A surface crowded with charged and polar side chains is awkward to bind, because water already satisfies those groups and a binder must replace each interaction it displaces. The S1-like domain-containing protein from Coprobacillaceae presents such a site, with acids, bases and amides spread over helices and loops among a few nonpolar residues. The binder here is a nanobody.

The target sequence, which may be one domain of the protein: MRIRRFHLNQIRYNKTEYSASLKASILRIGFSLPIRASLQDDKLICLDGHKRLSALEDILKENPDYKRGDYVYVEIMDNGDSRSNDSWRRRNLH

The starting nanobody: EVQLVESGGGVVQPGGSLRLSCVASRINVADYSMAWYRQTPGNQRDWLATILVSGSLDYADSVKGRFTVSRDNAKNTVYLQMNSLRPEDTALYYCRDFGRRYWGQGTLVTVSS

Co-folded model of the target and the binder:
Amino acid sequence: MRIRRFHLNQIRYNKTEYSASLKASILRIGFSLPIRASLQDDKLICLDGHKRLSALEDILKENPDYKRGDYVYVEIMDNGDSRSNDSWRRRNLH
Amino acid sequence: EVQLVESGGGVVQPGGSLRLSCVASRINVADYSMAWYRQTPGNQRDWLATILVSGSLDYADSVKGRFTVSRDNAKNTVYLQMNSLRPEDTALYYCRDFGRRYWGQGTLVTVSS
């Protein structure tokens, strides 16, 4: 399993409605699990986590110095074949 | 280091217009979500507008319909077009990429008769 840190601004996601309780939980403790994404043409595409990323976006709008907003942990998913991610691994491991 | 440099501020009468520029170095503005903020003395920075990496635009209610964010990838620049300016728009204006904590010096906009 390949988990890496990225800034929110590097992740392509859809702005999605989320509950006030989700936003409050993120403010208090951050993300409890990584979001899941694929790497397509050197672009990080969110597969799971749109609501959490949308909530973090609004938190950063309201408080740009929010300390838990520096990085998001991202699980990078193979696109049905684990071998298809080898170039990303080599590029990003060092 | 990523550097974002704001410019285009000045003194303008109420109802006037200004276009602010944010020139980036060491990143391509097309690959990052970018935002504008403003700050008055003694207050926190207020979010104004965002242009997402997807191309989607979002605006604070206080500026919706008056301000427009855009991006020129060839010039590596993000713009804030400000129309129908009001005295309460007087502030120091900043651009930044989302999720980073660096703030530049900003560009001062004064709306006064």

All structures and binding outcomes described here come from computation, and none has been measured. Numbering runs sequentially along each chain and follows no antibody scheme. Each trial mutates the reference, meaning the best nanobody so far, and is compared with it.

Trial 1 makes F98R in CDR3. The binder's Phe98 lies against target Glu57, Leu60 and Lys61, while its backbone hydrogen-bonds to target Asn9. The mutation is predicted to diminish binding. The variant has no reliable modelled pose, so its contacts are unknown. Arginine could in principle pair with the glutamate, but the leucine and the carbon stems of its charged neighbours probably suit a nonpolar ring better.

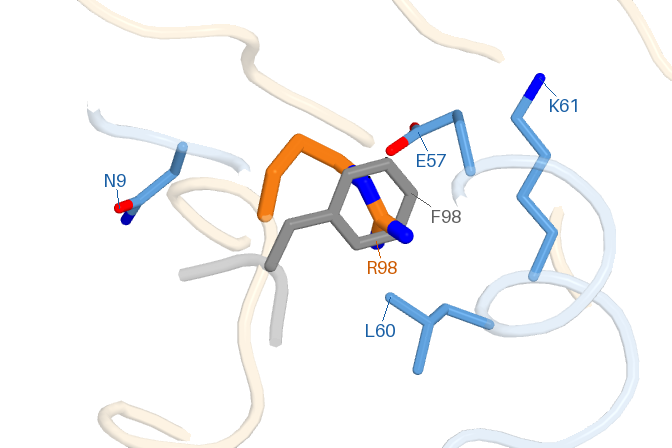
F98R beside target Asn9, Glu57, Leu60 and Lys61, with the old side chain gray, the new one orange and target residues blue. Dashes in these pictures mark polar contacts in a single prediction; the description keeps to bonds found in a majority of the models.

Trial 2 combines Y32W+F98L+G99A. In CDR1, Tyr32 rests on target Asn9 and Gln10. Phe98 covers the patch around target Leu60, and Gly99 only grazes target His7, Leu60, Gly69 and Asp70. Together the mutations are predicted to diminish binding. No dependable pose emerges, and the cost of losing the ring at 98 cannot be separated from that of adding bulk elsewhere.

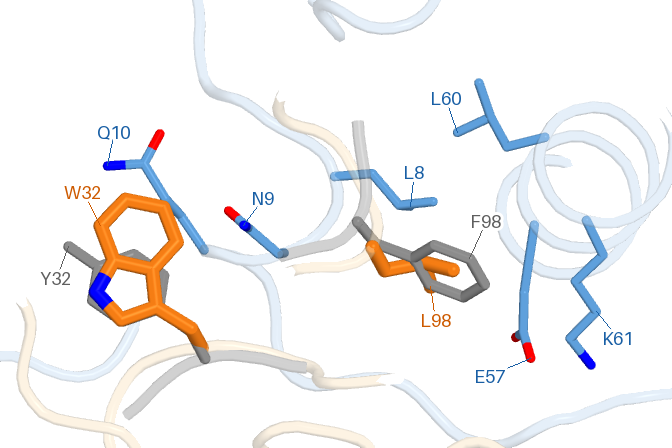
F98L and Y32W with target Leu8, Asn9, Gln10, Glu57, Leu60 and Lys61.

Trial 3 tests R101T. The binder's Arg101 lies along target Lys67 and Asp70, hydrogen-bonding to the backbone of the first and forming a salt bridge with the second. Threonine here is predicted to diminish binding. Its placement is uncertain, but a short, neutral side chain would presumably lack both the reach and the charge for those interactions.

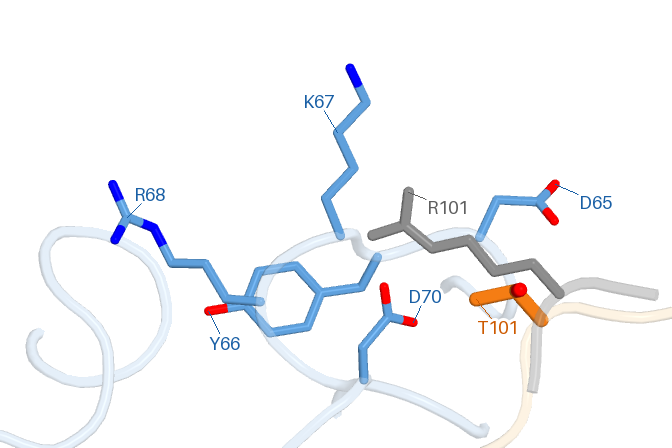
R101T near target Asp65, Lys67 and Asp70.

Trial 4 introduces Y32L+V53M+R96S+G99R. Val53, in CDR2, touches target Arg12 and bonds to it through its own backbone, and Arg96, in CDR3, hydrogen-bonds to the backbone of target Pro64. Tyr32 and Gly99 sit as already described. The set is predicted to diminish binding greatly. With changes in every CDR and no trustworthy pose, no single mutation can be blamed.

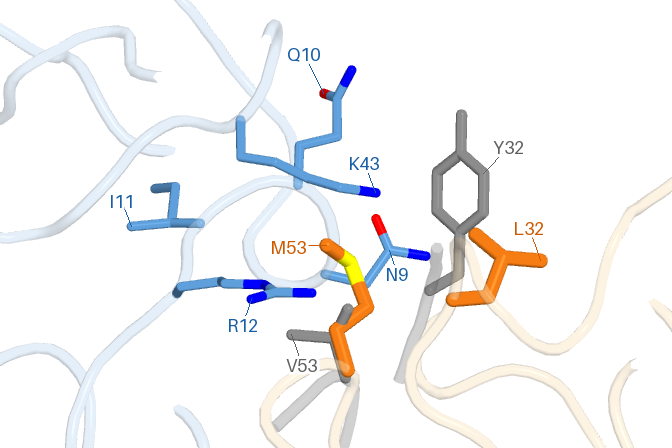
V53M and Y32L with target Asn9, Gln10, Ile11, Arg12 and Lys43.

Trial 5 makes V53P alone, at the binder's contact with target Arg12. Proline is predicted to diminish binding, and the complex cannot be modelled with confidence. Because proline removes the backbone NH and restricts the chain's angles, it may disturb the way CDR2 meets that arginine.

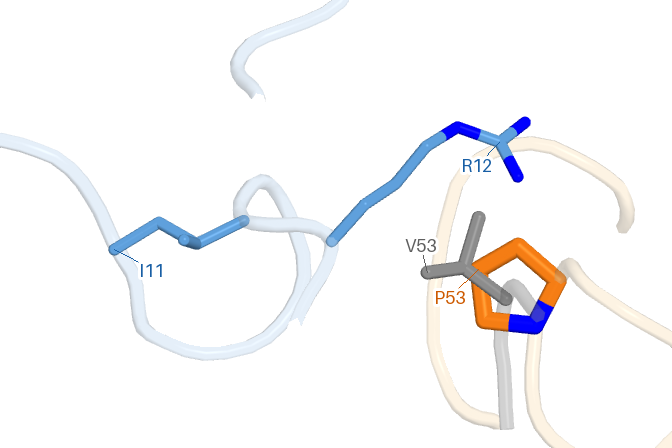
V53P laid onto the reference pose, beside target Ile11 and Arg12.

Trial 6 returns with F98V to the ring that covers target Glu57, Leu60 and Lys61. This mutation is predicted to diminish binding sharply, leaving no credible pose. Valine fares worse than arginine did, so nonpolar character alone seems insufficient. The position probably needs reach and a broad packing surface, which arginine partly supplies and a short, branched side chain does not.

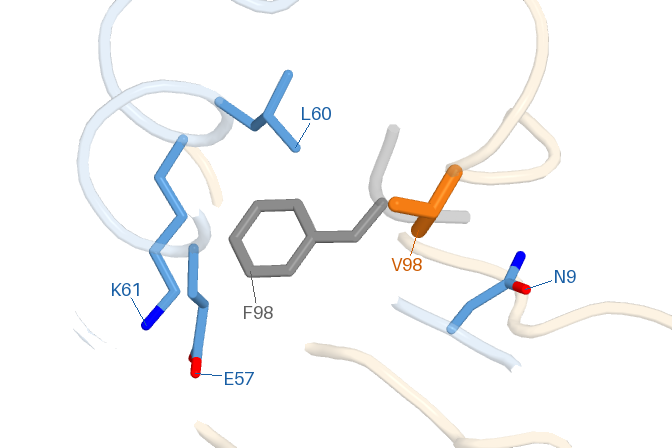
F98V among target Asn9, Glu57, Leu60 and Lys61.

Trial 7 applies Y32R+R96N+G99L+R101F. Tyr32 meets target Asn9 and Gln10, Arg96 bonds to target Pro64, Gly99 skims the surface, and Arg101 engages target Lys67 and Asp70. The combination is predicted to diminish binding severely. Its geometry is unresolved, though giving up the polar contacts of both arginines is a plausible part of the cost.

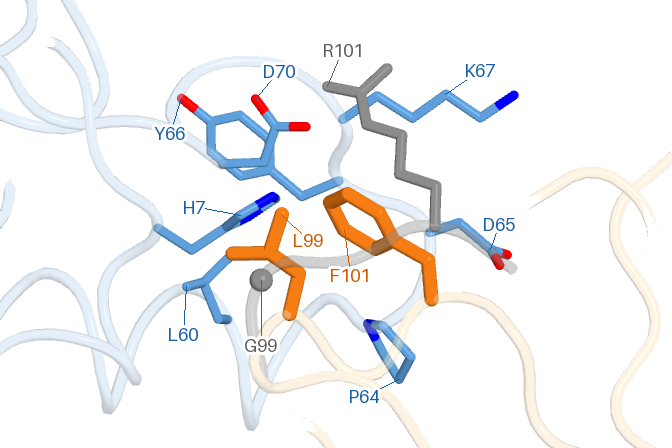
R101F and G99L with target His7, Leu60, Pro64, Lys67 and Asp70.

Trial 8 makes D31K+L52F+D58S+R101N. Asp31 brushes target Asn9, and Leu52 brushes target Tyr13 and Glu57. Asp58 forms salt bridges with target Lys15 and Lys61, close to the like charge of Glu57, while Arg101 pairs with target Asp70. These mutations are predicted to diminish binding, so the starting design remains the reference. No reliable pose is available, but neutral residues at 58 and 101 cannot keep the salt bridges, which may explain the decline.

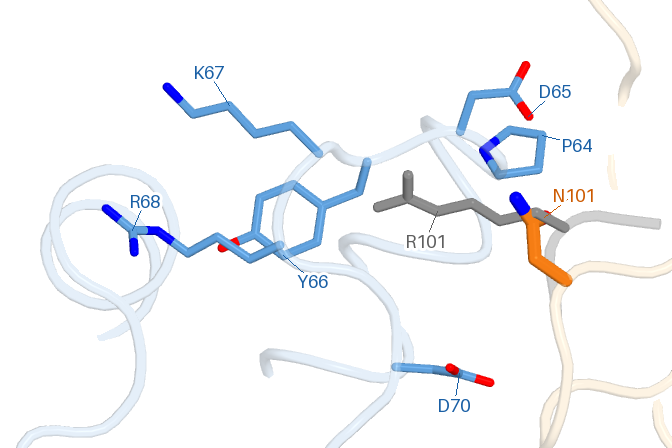
R101N beside the target loop that includes Pro64, Lys67 and Asp70.

Trial 9 brings together Y32H+L52P+R96V+D97N. Tyr32 rests on target Asn9 and Gln10, Leu52 has only its glancing contacts, Arg96 bonds to the backbone of target Pro64, and Asp97 hydrogen-bonds to target Asn9. The set is predicted to boost binding greatly, and all four mutations enter the reference.

His32 now hydrogen-bonds to target Asn9 while touching Gln10, and Asn97 keeps the bond that aspartate made. Pro52 and Val96 have no persistent target contact. Elsewhere, the binder's Ser54 settles against target Arg12 and Arg100 bonds to target His7, while Val53 loses its backbone bond. A compact polar ring that can pair with the asparagine is an attractive explanation, but this trial does not isolate histidine's share.

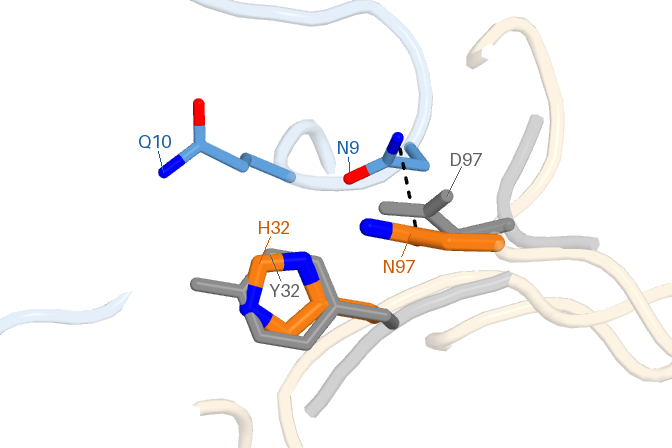
Y32H and D97N with target Asn9 and Gln10.

Trial 10 tests D31T+D58S+F98G. In the new reference, Asp31 forms a salt bridge with target Arg12, Asp58 pairs with target Lys15 and Lys61, and Phe98 reaches target Leu8 as well as its earlier partners. The change is predicted to diminish binding heavily. The variant finds no convincing pose, as might be expected when acidic contacts and a large packing ring are removed together.

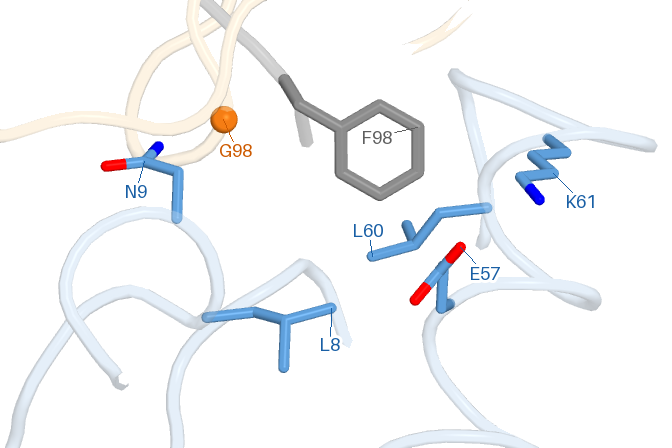
F98G laid onto the reference pose, with target Leu8, Asn9, Glu57, Leu60 and Lys61.

Trial 11 makes H32N+S33T+G99V+R100H. His32 bonds to target Asn9, and Ser33 lies against the same residue, joined to it backbone to backbone. Gly99 just reaches target Leu60, and Arg100 touches and bonds to target His7. This group is predicted to diminish binding markedly. Without a dependable structure, crowding at 99 and disturbed hydrogen bonds at the other positions all remain possible causes.

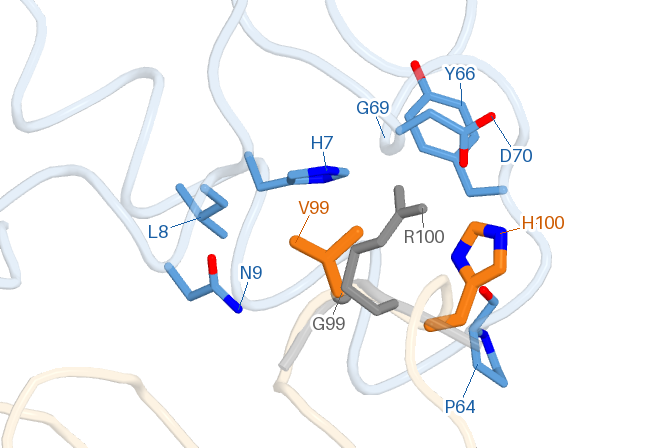
R100H and G99V near target His7, Leu8, Asn9, Gly69 and Asp70.

In trial 12, S33G+D58P+R100G replaces the binder residues that meet target Asn9, the Lys15 and Lys61 pair, and His7, respectively. The mutations are predicted to diminish binding by a wide margin. New contacts cannot be assigned. Glycine loosens a backbone and proline constrains it, so altered loop shapes may add to the loss of side-chain interactions.

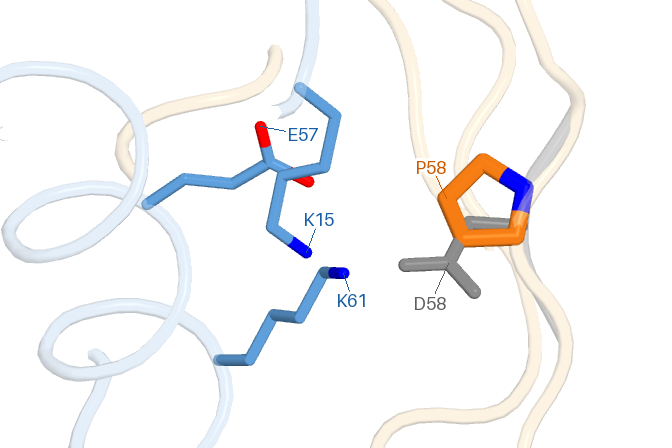
D58P laid onto the reference pose, with target Lys15, Glu57 and Lys61.

Trial 13 makes V96R, restoring the starting residue where valine has no lasting contact with the target. The reversal is predicted to boost binding and is carried forward. Arg96 hydrogen-bonds to the backbone of target Pro64 and lies against that residue, and the binder's framework Gln44 gains a bond to the backbone of target Glu62. Arginine's length probably lets it reach a carbonyl that valine cannot engage. Trial 9 therefore seems to have gained despite R96V, a reminder that a favorable group can hide an unfavorable member.

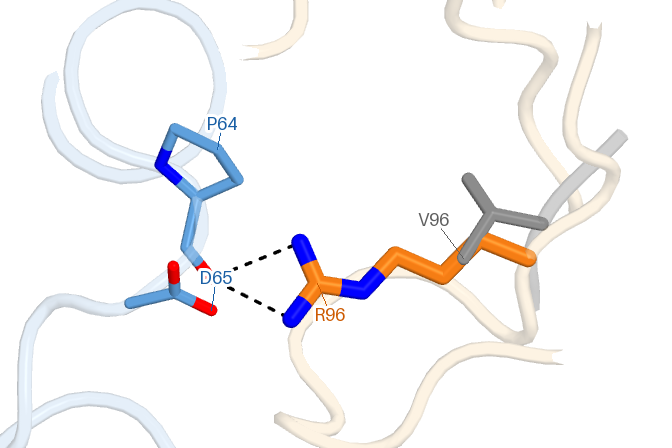
V96R beside target Pro64 and Asp65.

Trial 14 tries V53I, slightly enlarging the side chain that rests on target Arg12. Predicted binding is essentially unchanged, and the reference keeps valine. Ile53 touches target Gln10 and Ile11 in addition to Arg12, yet the wider contact brings no evident benefit, for reasons the contacts do not reveal.

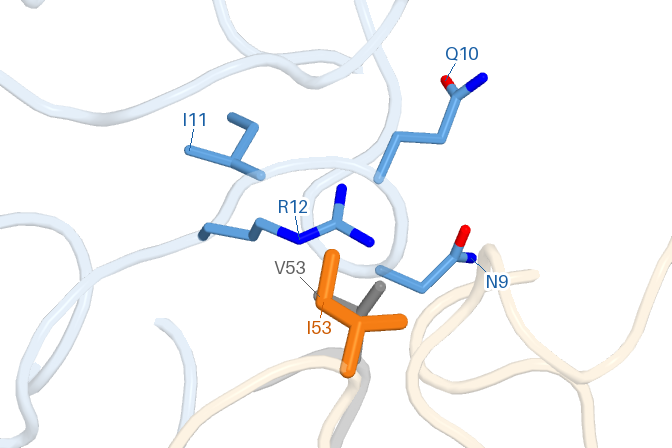
V53I with target Asn9, Gln10, Ile11 and Arg12.

Trial 15 combines H32Y+V53A+D58S+N97D. His32 and Asn97 both hydrogen-bond to target Asn9, Val53 touches target Arg12, and Asp58 now pairs with target Lys61 near Glu57. The combination is predicted to diminish binding steeply, and its pose is unreliable. Losing the histidine, trimming the valine or neutralizing position 58 could each contribute.

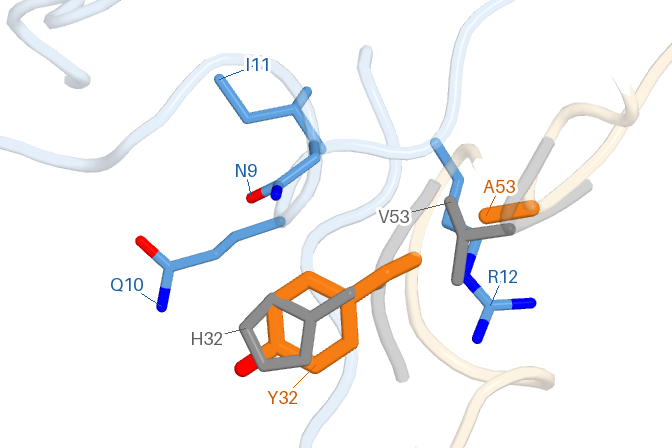
H32Y and V53A along target Asn9, Gln10, Ile11 and Arg12.

Trial 16 introduces S54N+N97S+R101F. Ser54 lies against target Arg12, Asn97 bonds to target Asn9, and Arg101 forms a salt bridge with target Asp70. These changes are predicted to diminish binding greatly.

The nanobody shifts on the target. Asn54 bonds to target Asn14, Ser97 touches and bonds to target Asn9, and Phe101 finds no stable partner. The binder's Ile27 moves against target Asn9 and its Asp31 against target Arg12 and Lys43, but His32 and Ser33 lose their hydrogen bonds to Asn9, and Ser33 its packing too. The new contacts apparently cannot repay those losses and the missing salt bridge.

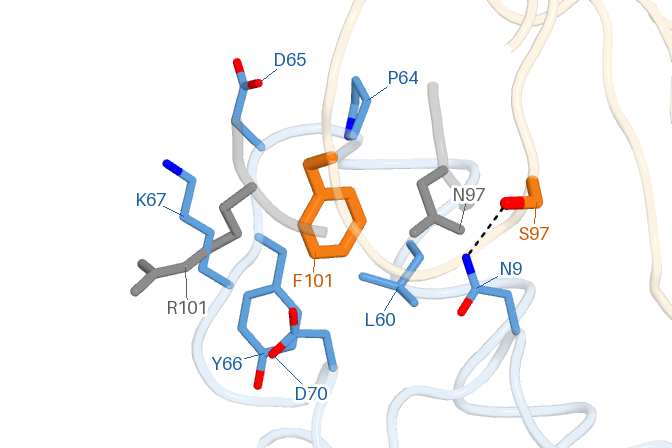
R101F and N97S with target Asn9, Leu60, Pro64, Lys67 and Asp70.

Trial 17 makes P52L+D58E+N97D. Pro52 has no regular target contact, Asp58 pairs with target Lys61, and Asn97 bonds to target Asn9. The set is predicted to boost binding and becomes the reference.

Glu58 forms salt bridges with both target Lys15 and Lys61, although it remains near Glu57. Leu52 lightly touches target Tyr13 and Glu57, and Asp97 keeps the bond to target Asn9. Meanwhile His32 loses its bond to Asn9 and its contact with Gln10, and Ser54 leaves target Arg12. Glutamate's extra methylene may help it span the lysines, but the accompanying reversals could also matter.

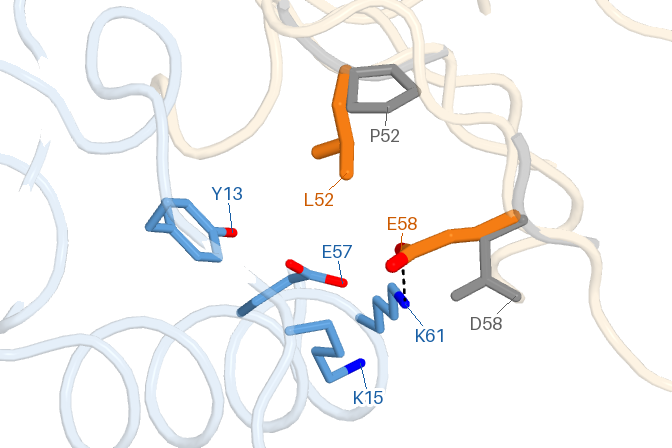
D58E and P52L with target Tyr13, Lys15, Glu57 and Lys61.

Trial 18 tests G99K, where glycine only skims target Leu60, Gly69 and Asp70. Lysine is predicted to diminish binding drastically, despite the nearby acid, and no trustworthy pose results. There is probably little room for a side chain here, or else CDR3 needs a backbone shape that glycine adopts most easily. Either reading fits the earlier mixed trials at this position.

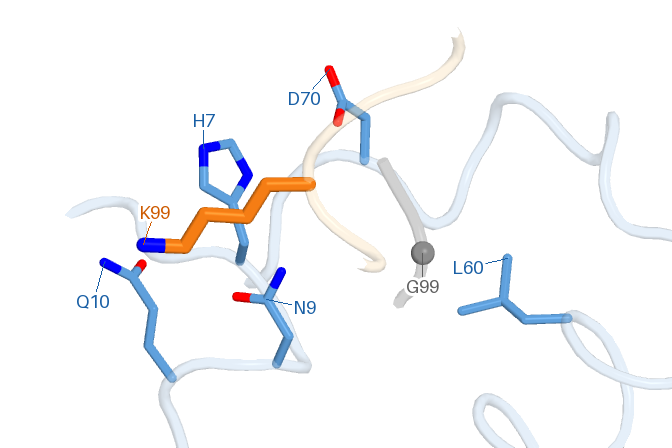
G99K laid onto the reference pose, with target His7, Asn9, Gln10, Leu60 and Asp70.

The best design overall is the one from trial 17: EVQLVESGGGVVQPGGSLRLSCVASRINVADHSMAWYRQTPGNQRDWLATILVSGSLEYADSVKGRFTVSRDNAKNTVYLQMNSLRPEDTALYYCRDFGRRYWGQGTLVTVSS

After the reversals, it differs from the start only by Y32H+D58E. That pair is predicted to boost binding greatly, with a confidently modelled interface, although neither mutation is tested alone.

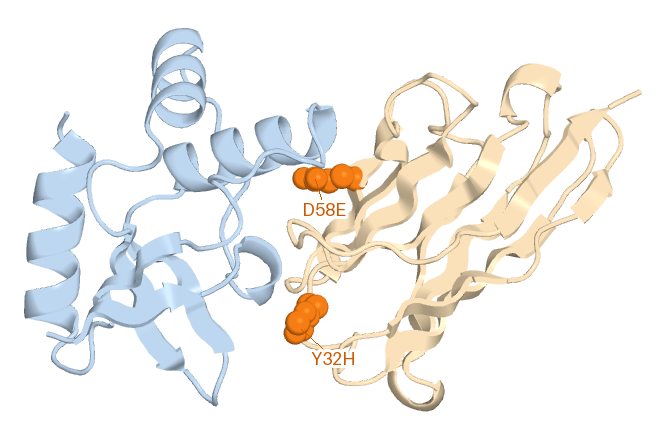
The whole final complex, with the target pale blue, the binder pale orange and the side chains changed by Y32H+D58E as orange spheres.

The predictions favor a binder that surrounds target Asn9 with compact polar residues and covers the patch of target Leu8, Glu57, Leu60 and Lys61 with an aromatic ring. His32, Ser33 and Asp97 do the first job, with asparagine also able to bond from position 97, and Phe98 does the second. They also favor an acid at 58, glutamate in the best design, between target Lys15 and Lys61, and valine or isoleucine at 53 against target Arg12.

In CDR3, long basic side chains are preferred. Arg96 reaches the backbone of target Pro64, and Arg100 engages target His7 and Asp70. Arg101 is not among the final model's main contacts, yet every variant that replaces it fares worse. The framework contributes as well, though no trial probes it: Tyr37 meets target Leu60 and Pro64, Gln44 meets Glu62, Trp47 meets Lys61, and Trp103 meets Pro64.

The clearest things to avoid are a small or charged residue at 98, lysine and probably any side chain at 99, proline at 53, and short replacements for the arginines at 96 and 101. Removing the acid at 58 also looks unfavorable in the predictions, although that evidence comes only from combined mutations.